# An antibody Fv against a DUF971 protein

A glutamate near the N terminus of the target, a DUF971 domain-containing protein from the Bacteroidota/Chlorobiota group, sat amid the loops of the starting antibody. All structures and outcomes here came from computational prediction, and none was confirmed by experiment.

Target: MHPLNFEQPSPELLAIRWQDETTSTISTTLLRQHCPCTNCRSNAHLIPTNGRSLLTQSMTTIRELVLIGSRQLQIIWEDGHQWGLYSWEMLRTLADQKLPGPEPNPPRRGG

Starting Fv: VH: EVQLVESGGGLVQPGGSLRLSCAASGFTFSAYGMHWVRQAPGKGLEWVGWIFTFDGSTDYADSVKGRFTISADTSKNTAYLQMNSLRAEDTAVYYCARRQLRSVYWGQGTLVTVSS VL: DIQMTQSPSSLSASVGDRVTITCRASQDVSSFLAWYQQKPGKAPKLLIYSGSNLASGVPSRFSGSGSGTDFTLTISSLQPEDFATYYCQQRWGGTGTFGQGTKVEIK

Here is the predicted structure of the unmutated complex.
Amino acid sequence: MHPLNFEQPSPELLAIRWQDETTSTISTTLLRQHCPCTNCRSNAHLIPTNGRSLLTQSMTTIRELVLIGSRQLQIIWEDGHQWGLYSWEMLRTLADQKLPGPEPNPPRRGG
Amino acid sequence: EVQLVESGGGLVQPGGSLRLSCAASGFTFSAYGMHWVRQAPGKGLEWVGWIFTFDGSTDYADSVKGRFTISADTSKNTAYLQMNSLRAEDTAVYYCARRQLRSVYWGQGTLVTVSS
Amino acid sequence: DIQMTQSPSSLSASVGDRVTITCRASQDVSSFLAWYQQKPGKAPKLLIYSGSNLASGVPSRFSGSGSGTDFTLTISSLQPEDFATYYCQQRWGGTGTFGQGTKVEIK
């Protein structure tokens, strides 16, 4: 299963239209927090889980998307980080984790 | 620097065939989907089709489906548009394009004229 | 295929004018819409992606708005280099259909 198109409904969201006519929407913060590169996986314990994010706006702003082979997306971030290769399965899994809901609001709009 | 260069355009008779090439440089060719877009003289843009260079998947506009075939040779960093059973309405400037979220890179275009 | 209808097909304007071009899709395309500028003899140039985001290097006088079926491209203060033909393109389906174009001419 591969993507048809990528778009950003807002600077904080990546939307993916899939070949099976479904759409995934993933926050750019979640994408950066789960960057699969070796360095980010090695430092996964440094990813904020307590609501006090160390991620700046430039770290969660997408500069460019690059398709790598038939199965992976490279995200180039505005801070220059570009070493994460996201599989299609990973992208669909991340989209399922971030379900919209009225529960205790996470940090909302703020930039 | 990203560059796309189309070639292979020319004059061909109705019912004939022609193969266009799009030579790519300045980027990892296998990492991108490649699109063909045409523009008849004095008319608007018409999307023709595309190829996912990494798995060879293709799709086409209804107006060309069954007559046109898009392929790629990653060893040559080149995409191809094979046009068969050409008709007068296929007369156009043909562009190849690399499309991504925030950018689109276009070639200069190559003219195909289908005329008796 | 998803049909894209632009309005107007042409317009005349003066430098400094505010110009508005609309694009309507035959079905909901969410925010999967791009705007292009094309000058005679040149390949198109991407202006707006995802309905409202400026492409790299595009002046801030260009803006896009809308989602679903109705989209608008606005040029807040027309400049001499903005006289061109403008196209919308849907990116929702597997095919990427264009609107018929809007020619912006000097008055």

Numbering is sequential along each chain. Antibody residues are marked VH or VL, and all others belong to the target. That glutamate was Glu7, salt-bridged to VL Arg91, while the VH loops reached the Glu64–Leu67 strand. Each variant was compared with the baseline, the best design up to that point.

## CDR-H3 and the CDR1 loops

VH Gln100 to Ala with VL Ser31 to Ala was disfavored by the calculation. The glutamine had rested against Glu64, and the serine had grazed Glu7, Gln8 and Pro9. The variant could not be placed reliably, leaving the cause unclear.

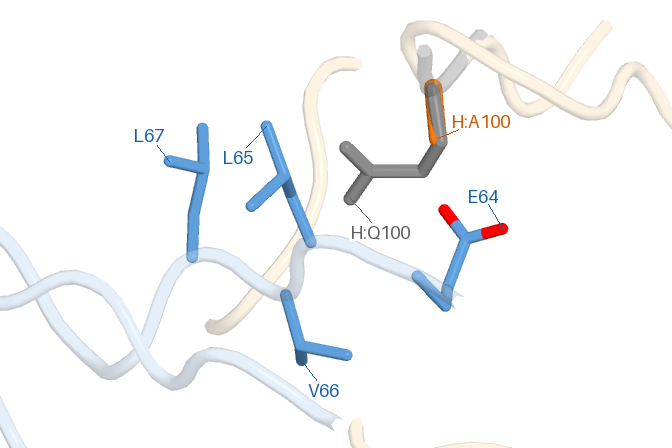
VH Gln100 to Ala near Glu64–Leu67, overlaid on the baseline pose, with the old side chain gray, the new one orange and target residues blue. Dashes in these pictures mark polar contacts in a single prediction; the text goes by what most predictions agree on, which may be fewer bonds.

VH Ala31 to Pro with VL Leu33 to Trp made no appreciable difference. The proline traded a backbone hydrogen bond to Leu67 for packing on Phe6, Leu65 and Leu73, perhaps an even exchange. The leucine had only brushed Glu7, and the tryptophan made no lasting contact.

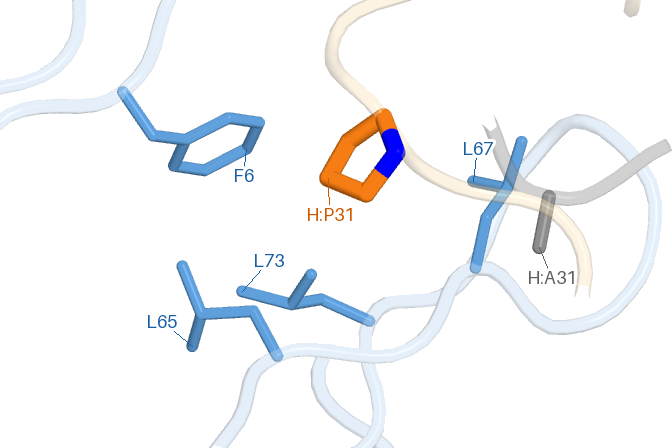
VH Ala31 to Pro near Phe6, Leu65 and Leu67, with the old binder overlaid on the new pose.

Changing VH Gln100 to His and VL Phe32 to Thr was disfavored, and the binding mode became uncertain. The phenylalanine had covered Asn5, Glu7, Ala15 and Arg17, a surface probably too broad for threonine, though the histidine may also have contributed.

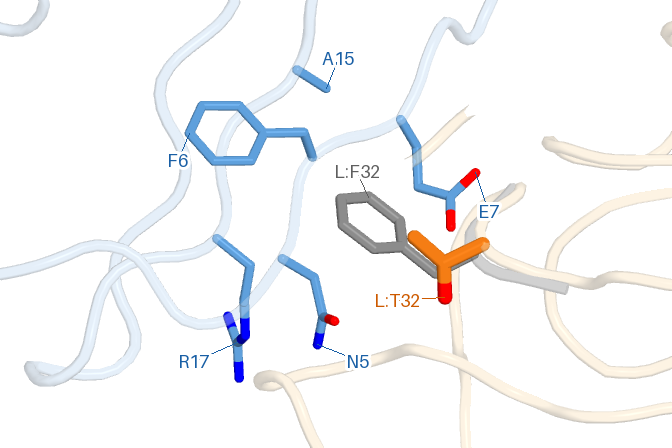
VL Phe32 to Thr near Asn5, Glu7, Ala15 and Arg17, overlaid on the baseline pose.

## Around Arg17 and the N terminus

The calculation favored VH Thr53 to Asp with VL Trp92 to Phe, and both entered the baseline. The smaller ring still lay against Arg17 and now allowed a backbone hydrogen bond to it, although VL Gly93 lost its bond to Asn5. Neither residue at VH 53 held a steady contact, so the visible gain was at Arg17, without proving it the cause.

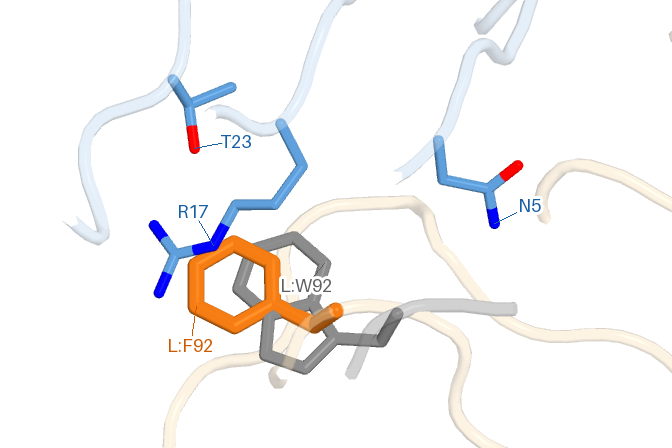
VL Trp92 to Phe beside Asn5, Arg17 and Thr23.

VH Gly33 to Met with VH Phe52 to Ile was favored and carried forward. Methionine reached Leu4, where glycine had offered nothing. Isoleucine kept the ring's contact with His2 but released Leu67, which VH Tyr32 picked up along with Pro3. Together the mutations seemed to fit the nonpolar part of the N terminus more closely.

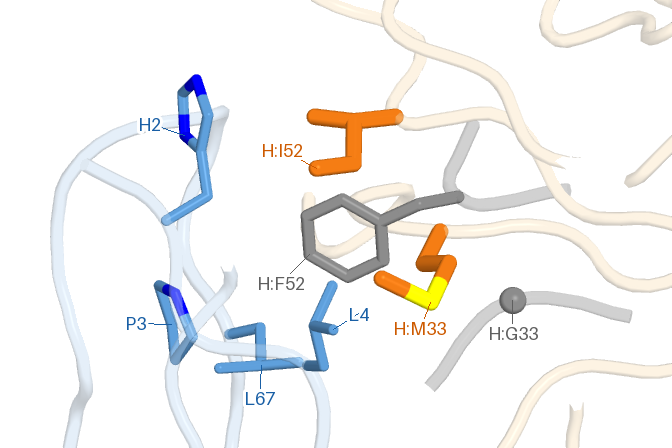
VH Gly33 to Met and VH Phe52 to Ile near His2, Pro3, Leu4 and Leu67.

VL Phe32 to Tyr with VL Phe92 to Ala was disfavored. Tyrosine kept Glu7 and Ala15 but lost Asn5 and Arg17, while alanine preserved only the backbone bond to Arg17. That arginine thus lost its aromatic cover, which new VH hydrogen bonds to Gln19 and Glu64 apparently did not offset.

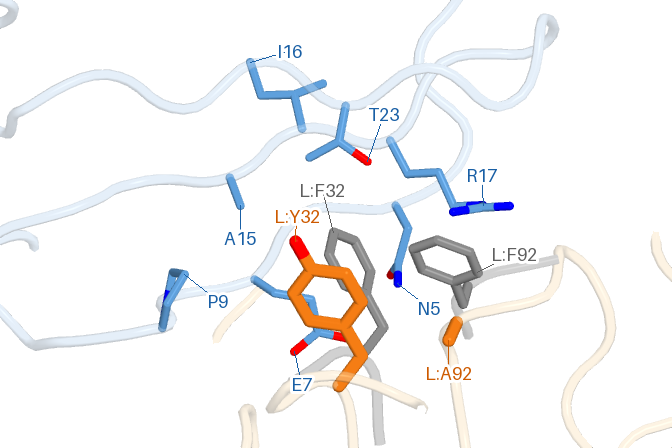
VL Phe32 to Tyr and VL Phe92 to Ala near Asn5, Glu7, Ala15 and Arg17.

## Phe6 and the Leu65–Leu67 strand

VH Ser57 to Gly with VH Gln100 to Leu was favored by the calculation and became the baseline. The glutamine had by then only skimmed Glu64, whereas leucine settled against Phe6, Leu65, Val66 and Leu67. Burying this hydrophobic patch was the likeliest source of the gain, since the glycine merely gave up faint contacts with His2 and Gln19.

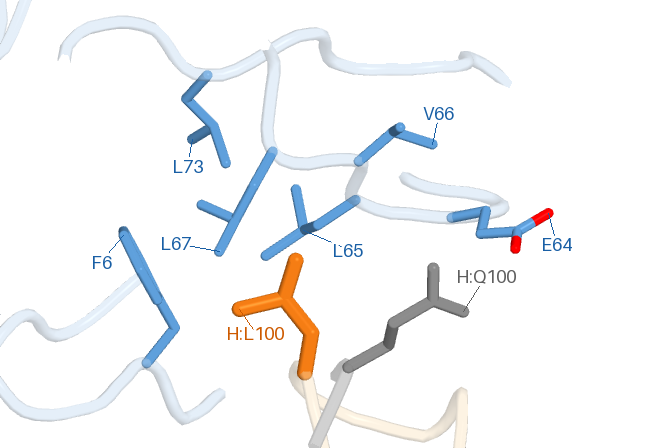
VH Gln100 to Leu beside Phe6, Leu65, Val66 and Leu67.

Reverting VH Ile52 to Phe and VH Leu100 to Gln was strongly disfavored. Glutamine left the hydrophobic patch for a marginal touch on Glu64, and phenylalanine exchanged Leu4 for Leu67 and Ser70. The result supported aliphatic side chains here without separating the two positions.

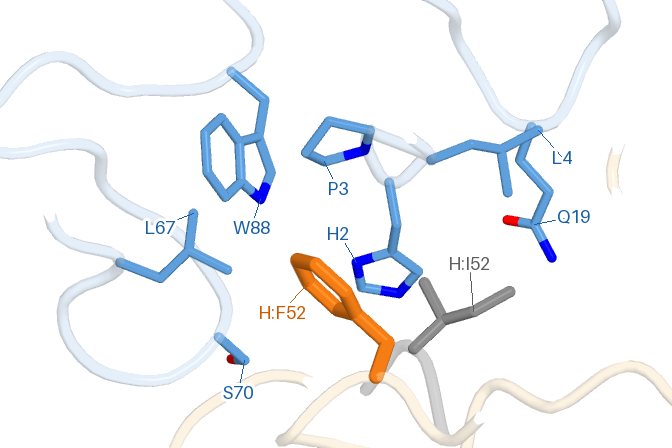
VH Ile52 to Phe near His2, Leu4, Leu67 and Ser70.

## The Asn5 face and the VH loops

VL Phe32 to Val with VL Arg91 to Lys was also strongly disfavored, and no dependable complex emerged. The arginine had packed on Asn5 and bonded to it through the backbone. Lysine kept the charge, but valine, like threonine earlier, probably could not replace a ring whose reach now extended to Thr23.

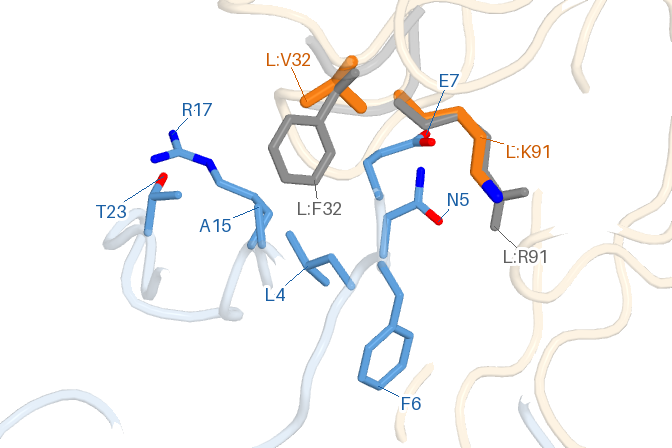
VL Phe32 to Val and VL Arg91 to Lys near Asn5, Glu7 and Arg17, overlaid on the baseline pose.

The calculation disfavored VH Ile52 to Leu with VH Arg102 to Asp. Leucine kept His2 but shifted from Leu4 to Gln19. The arginine had bonded to the Arg63 backbone and formed a salt bridge with Glu78. Aspartate did neither, plausibly because it was too short and carried the same charge as Glu78.

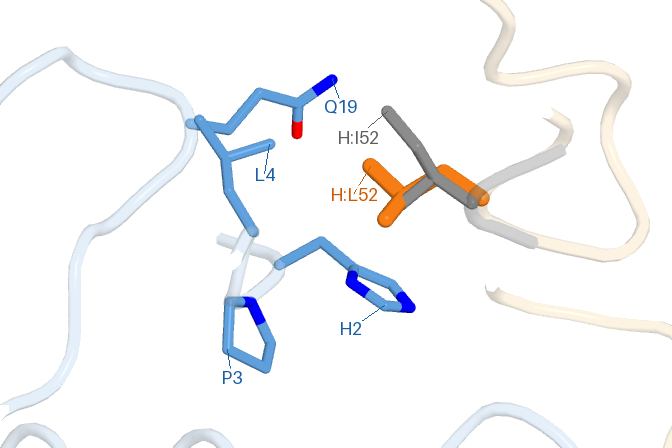
VH Ile52 to Leu near His2, Leu4 and Gln19.

VH Asp53 to Asn with VH Leu100 to Ile came out about level, so the baseline stood. Asparagine lost the contact that the aspartate had developed with His2. Isoleucine missed Val66 but still covered Phe6, Leu65 and Leu67, suggesting that the patch accepted either branched hydrocarbon.

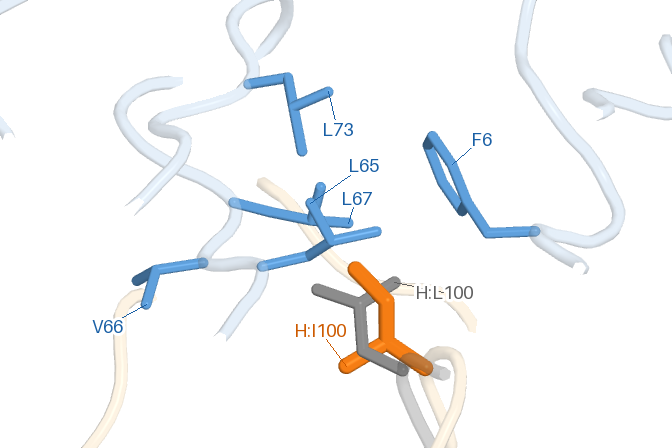
VH Leu100 to Ile beside Phe6, Leu65, Val66 and Leu67.

VL Ser31 to Leu with VL Phe32 to Trp was neither favored nor disfavored. Leucine gave up the serine's contact with Pro9. Tryptophan retained Asn5, Glu7, Ala15 and Arg17, adding Phe6 and Ile16 while losing Thr23, so this face appeared to have room for a larger ring.

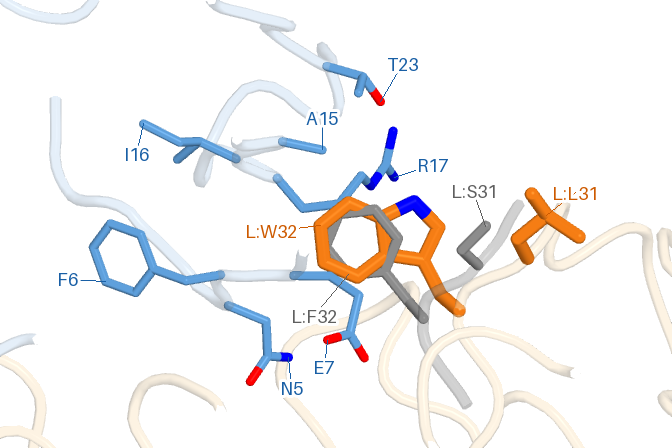
VL Ser31 to Leu and VL Phe32 to Trp near Asn5, Glu7, Ala15 and Arg17.

## Around Glu7 and Pro9

VH Leu101 to Arg with VL Arg91 to Asn was heavily disfavored, with no trustworthy pose. The leucine had nestled among Glu7, Gln8 and Leu65, where a long charged side chain might be hard to bury. The asparagine's share, next to Asn5, could not be separated.

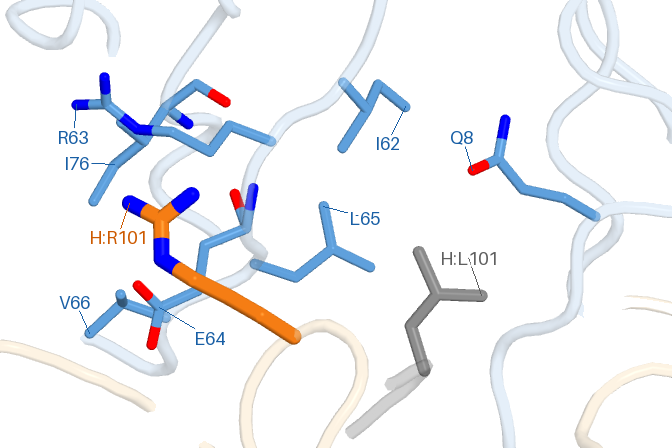
VH Leu101 to Arg near Gln8, Glu64 and Leu65, overlaid on the baseline pose.

VH Trp50 to Phe with VL Arg91 to Ser was favored and joined the baseline. Phenylalanine stayed on Leu4. Serine preserved the packing and backbone bond at Asn5 and added a hydrogen bond to Glu7, with which the arginine had no longer formed a salt bridge. A short hydroxyl side chain may have suited that carboxylate better, though the ring change could also have helped.

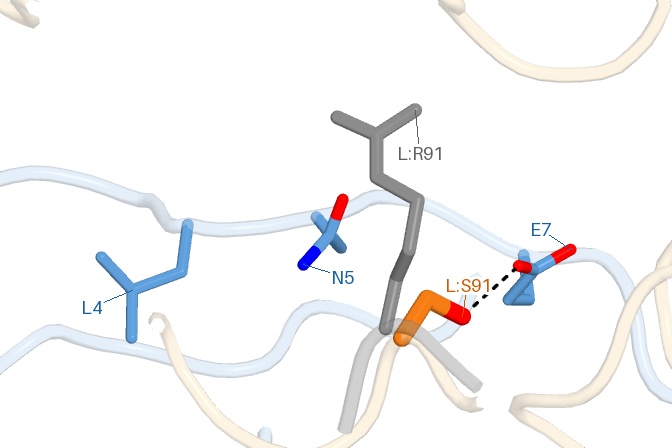
VL Arg91 to Ser beside Leu4, Asn5 and Glu7.

The calculation strongly disfavored VL Ser31 to Asn with VL Ser91 to Phe. Asparagine still touched Pro9, and phenylalanine still held Asn5, but the hydrogen bond to Glu7 gave way to packing. Pressing a nonpolar ring against that carboxylate was the more likely cost.

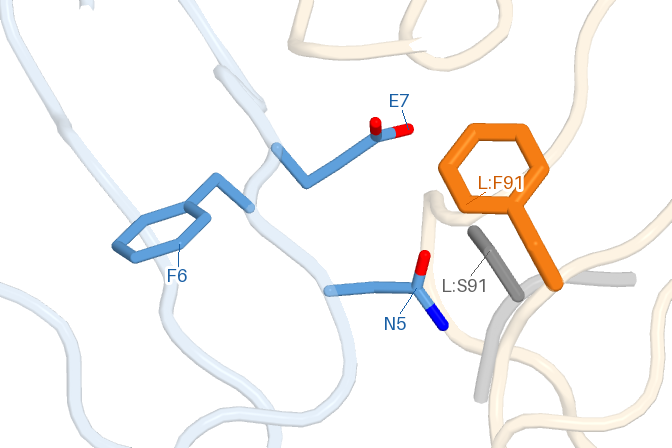
VL Ser91 to Phe beside Asn5, Phe6 and Glu7.

VL Ser31 to Phe with VL Gly94 to Thr left the prediction essentially unchanged, and neither was kept. The ring extended from Pro9 to Glu7 and Ala15, and threonine firmed up a slight contact with Leu4. Losses elsewhere, of VH Met33 and VH Leu101 from Phe6 and VL Phe32 from Asn5, may have canceled these gains.

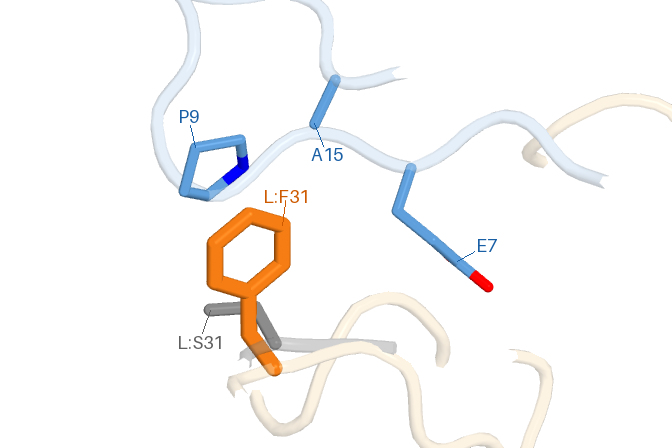
VL Ser31 to Phe beside Glu7, Pro9 and Ala15.

## The assembled interface

The best design carried VH Met33, Phe50, Ile52, Asp53, Gly57 and Leu100, together with VL Ser91 and Phe92. The calculation strongly favored it over the start and modelled its interface with confidence.

Final Fv: VH: EVQLVESGGGLVQPGGSLRLSCAASGFTFSAYMMHWVRQAPGKGLEWVGFIIDFDGGTDYADSVKGRFTISADTSKNTAYLQMNSLRAEDTAVYYCARRLLRSVYWGQGTLVTVSS VL: DIQMTQSPSSLSASVGDRVTITCRASQDVSSFLAWYQQKPGKAPKLLIYSGSNLASGVPSRFSGSGSGTDFTLTISSLQPEDFATYYCQQSFGGTGTFGQGTKVEIK

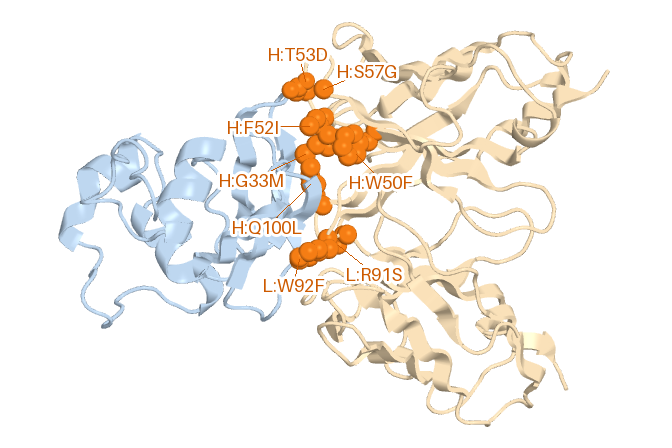
The final complex, with the target pale blue, the binder pale orange and side chains that differ from the start as orange spheres.

The predictions favored branched hydrophobic side chains on the patch around Phe6 and Leu65–Leu67: leucine or isoleucine at VH 100, flanked by VH Leu101 and VH Met33. VH Phe50 and VH Ile52 covered Leu4 and His2, and VH Arg102 reached the Arg63 backbone. The face from Asn5 to Arg17 suited phenylalanine or tryptophan at VL 32, with VL Phe92 against Arg17. Glu7 was best served by hydrogen bonds from VL Ser50 and VL Ser91, while added bulk at VL 31 brought no evident benefit.

Because mutations came in pairs, individual assignments remained inferences. On that basis, the predictions argued against glutamine at VH 100, arginine at VH 101, aspartate at VH 102, small side chains at VL 32 or VL 92, and phenylalanine against Glu7 at VL 91.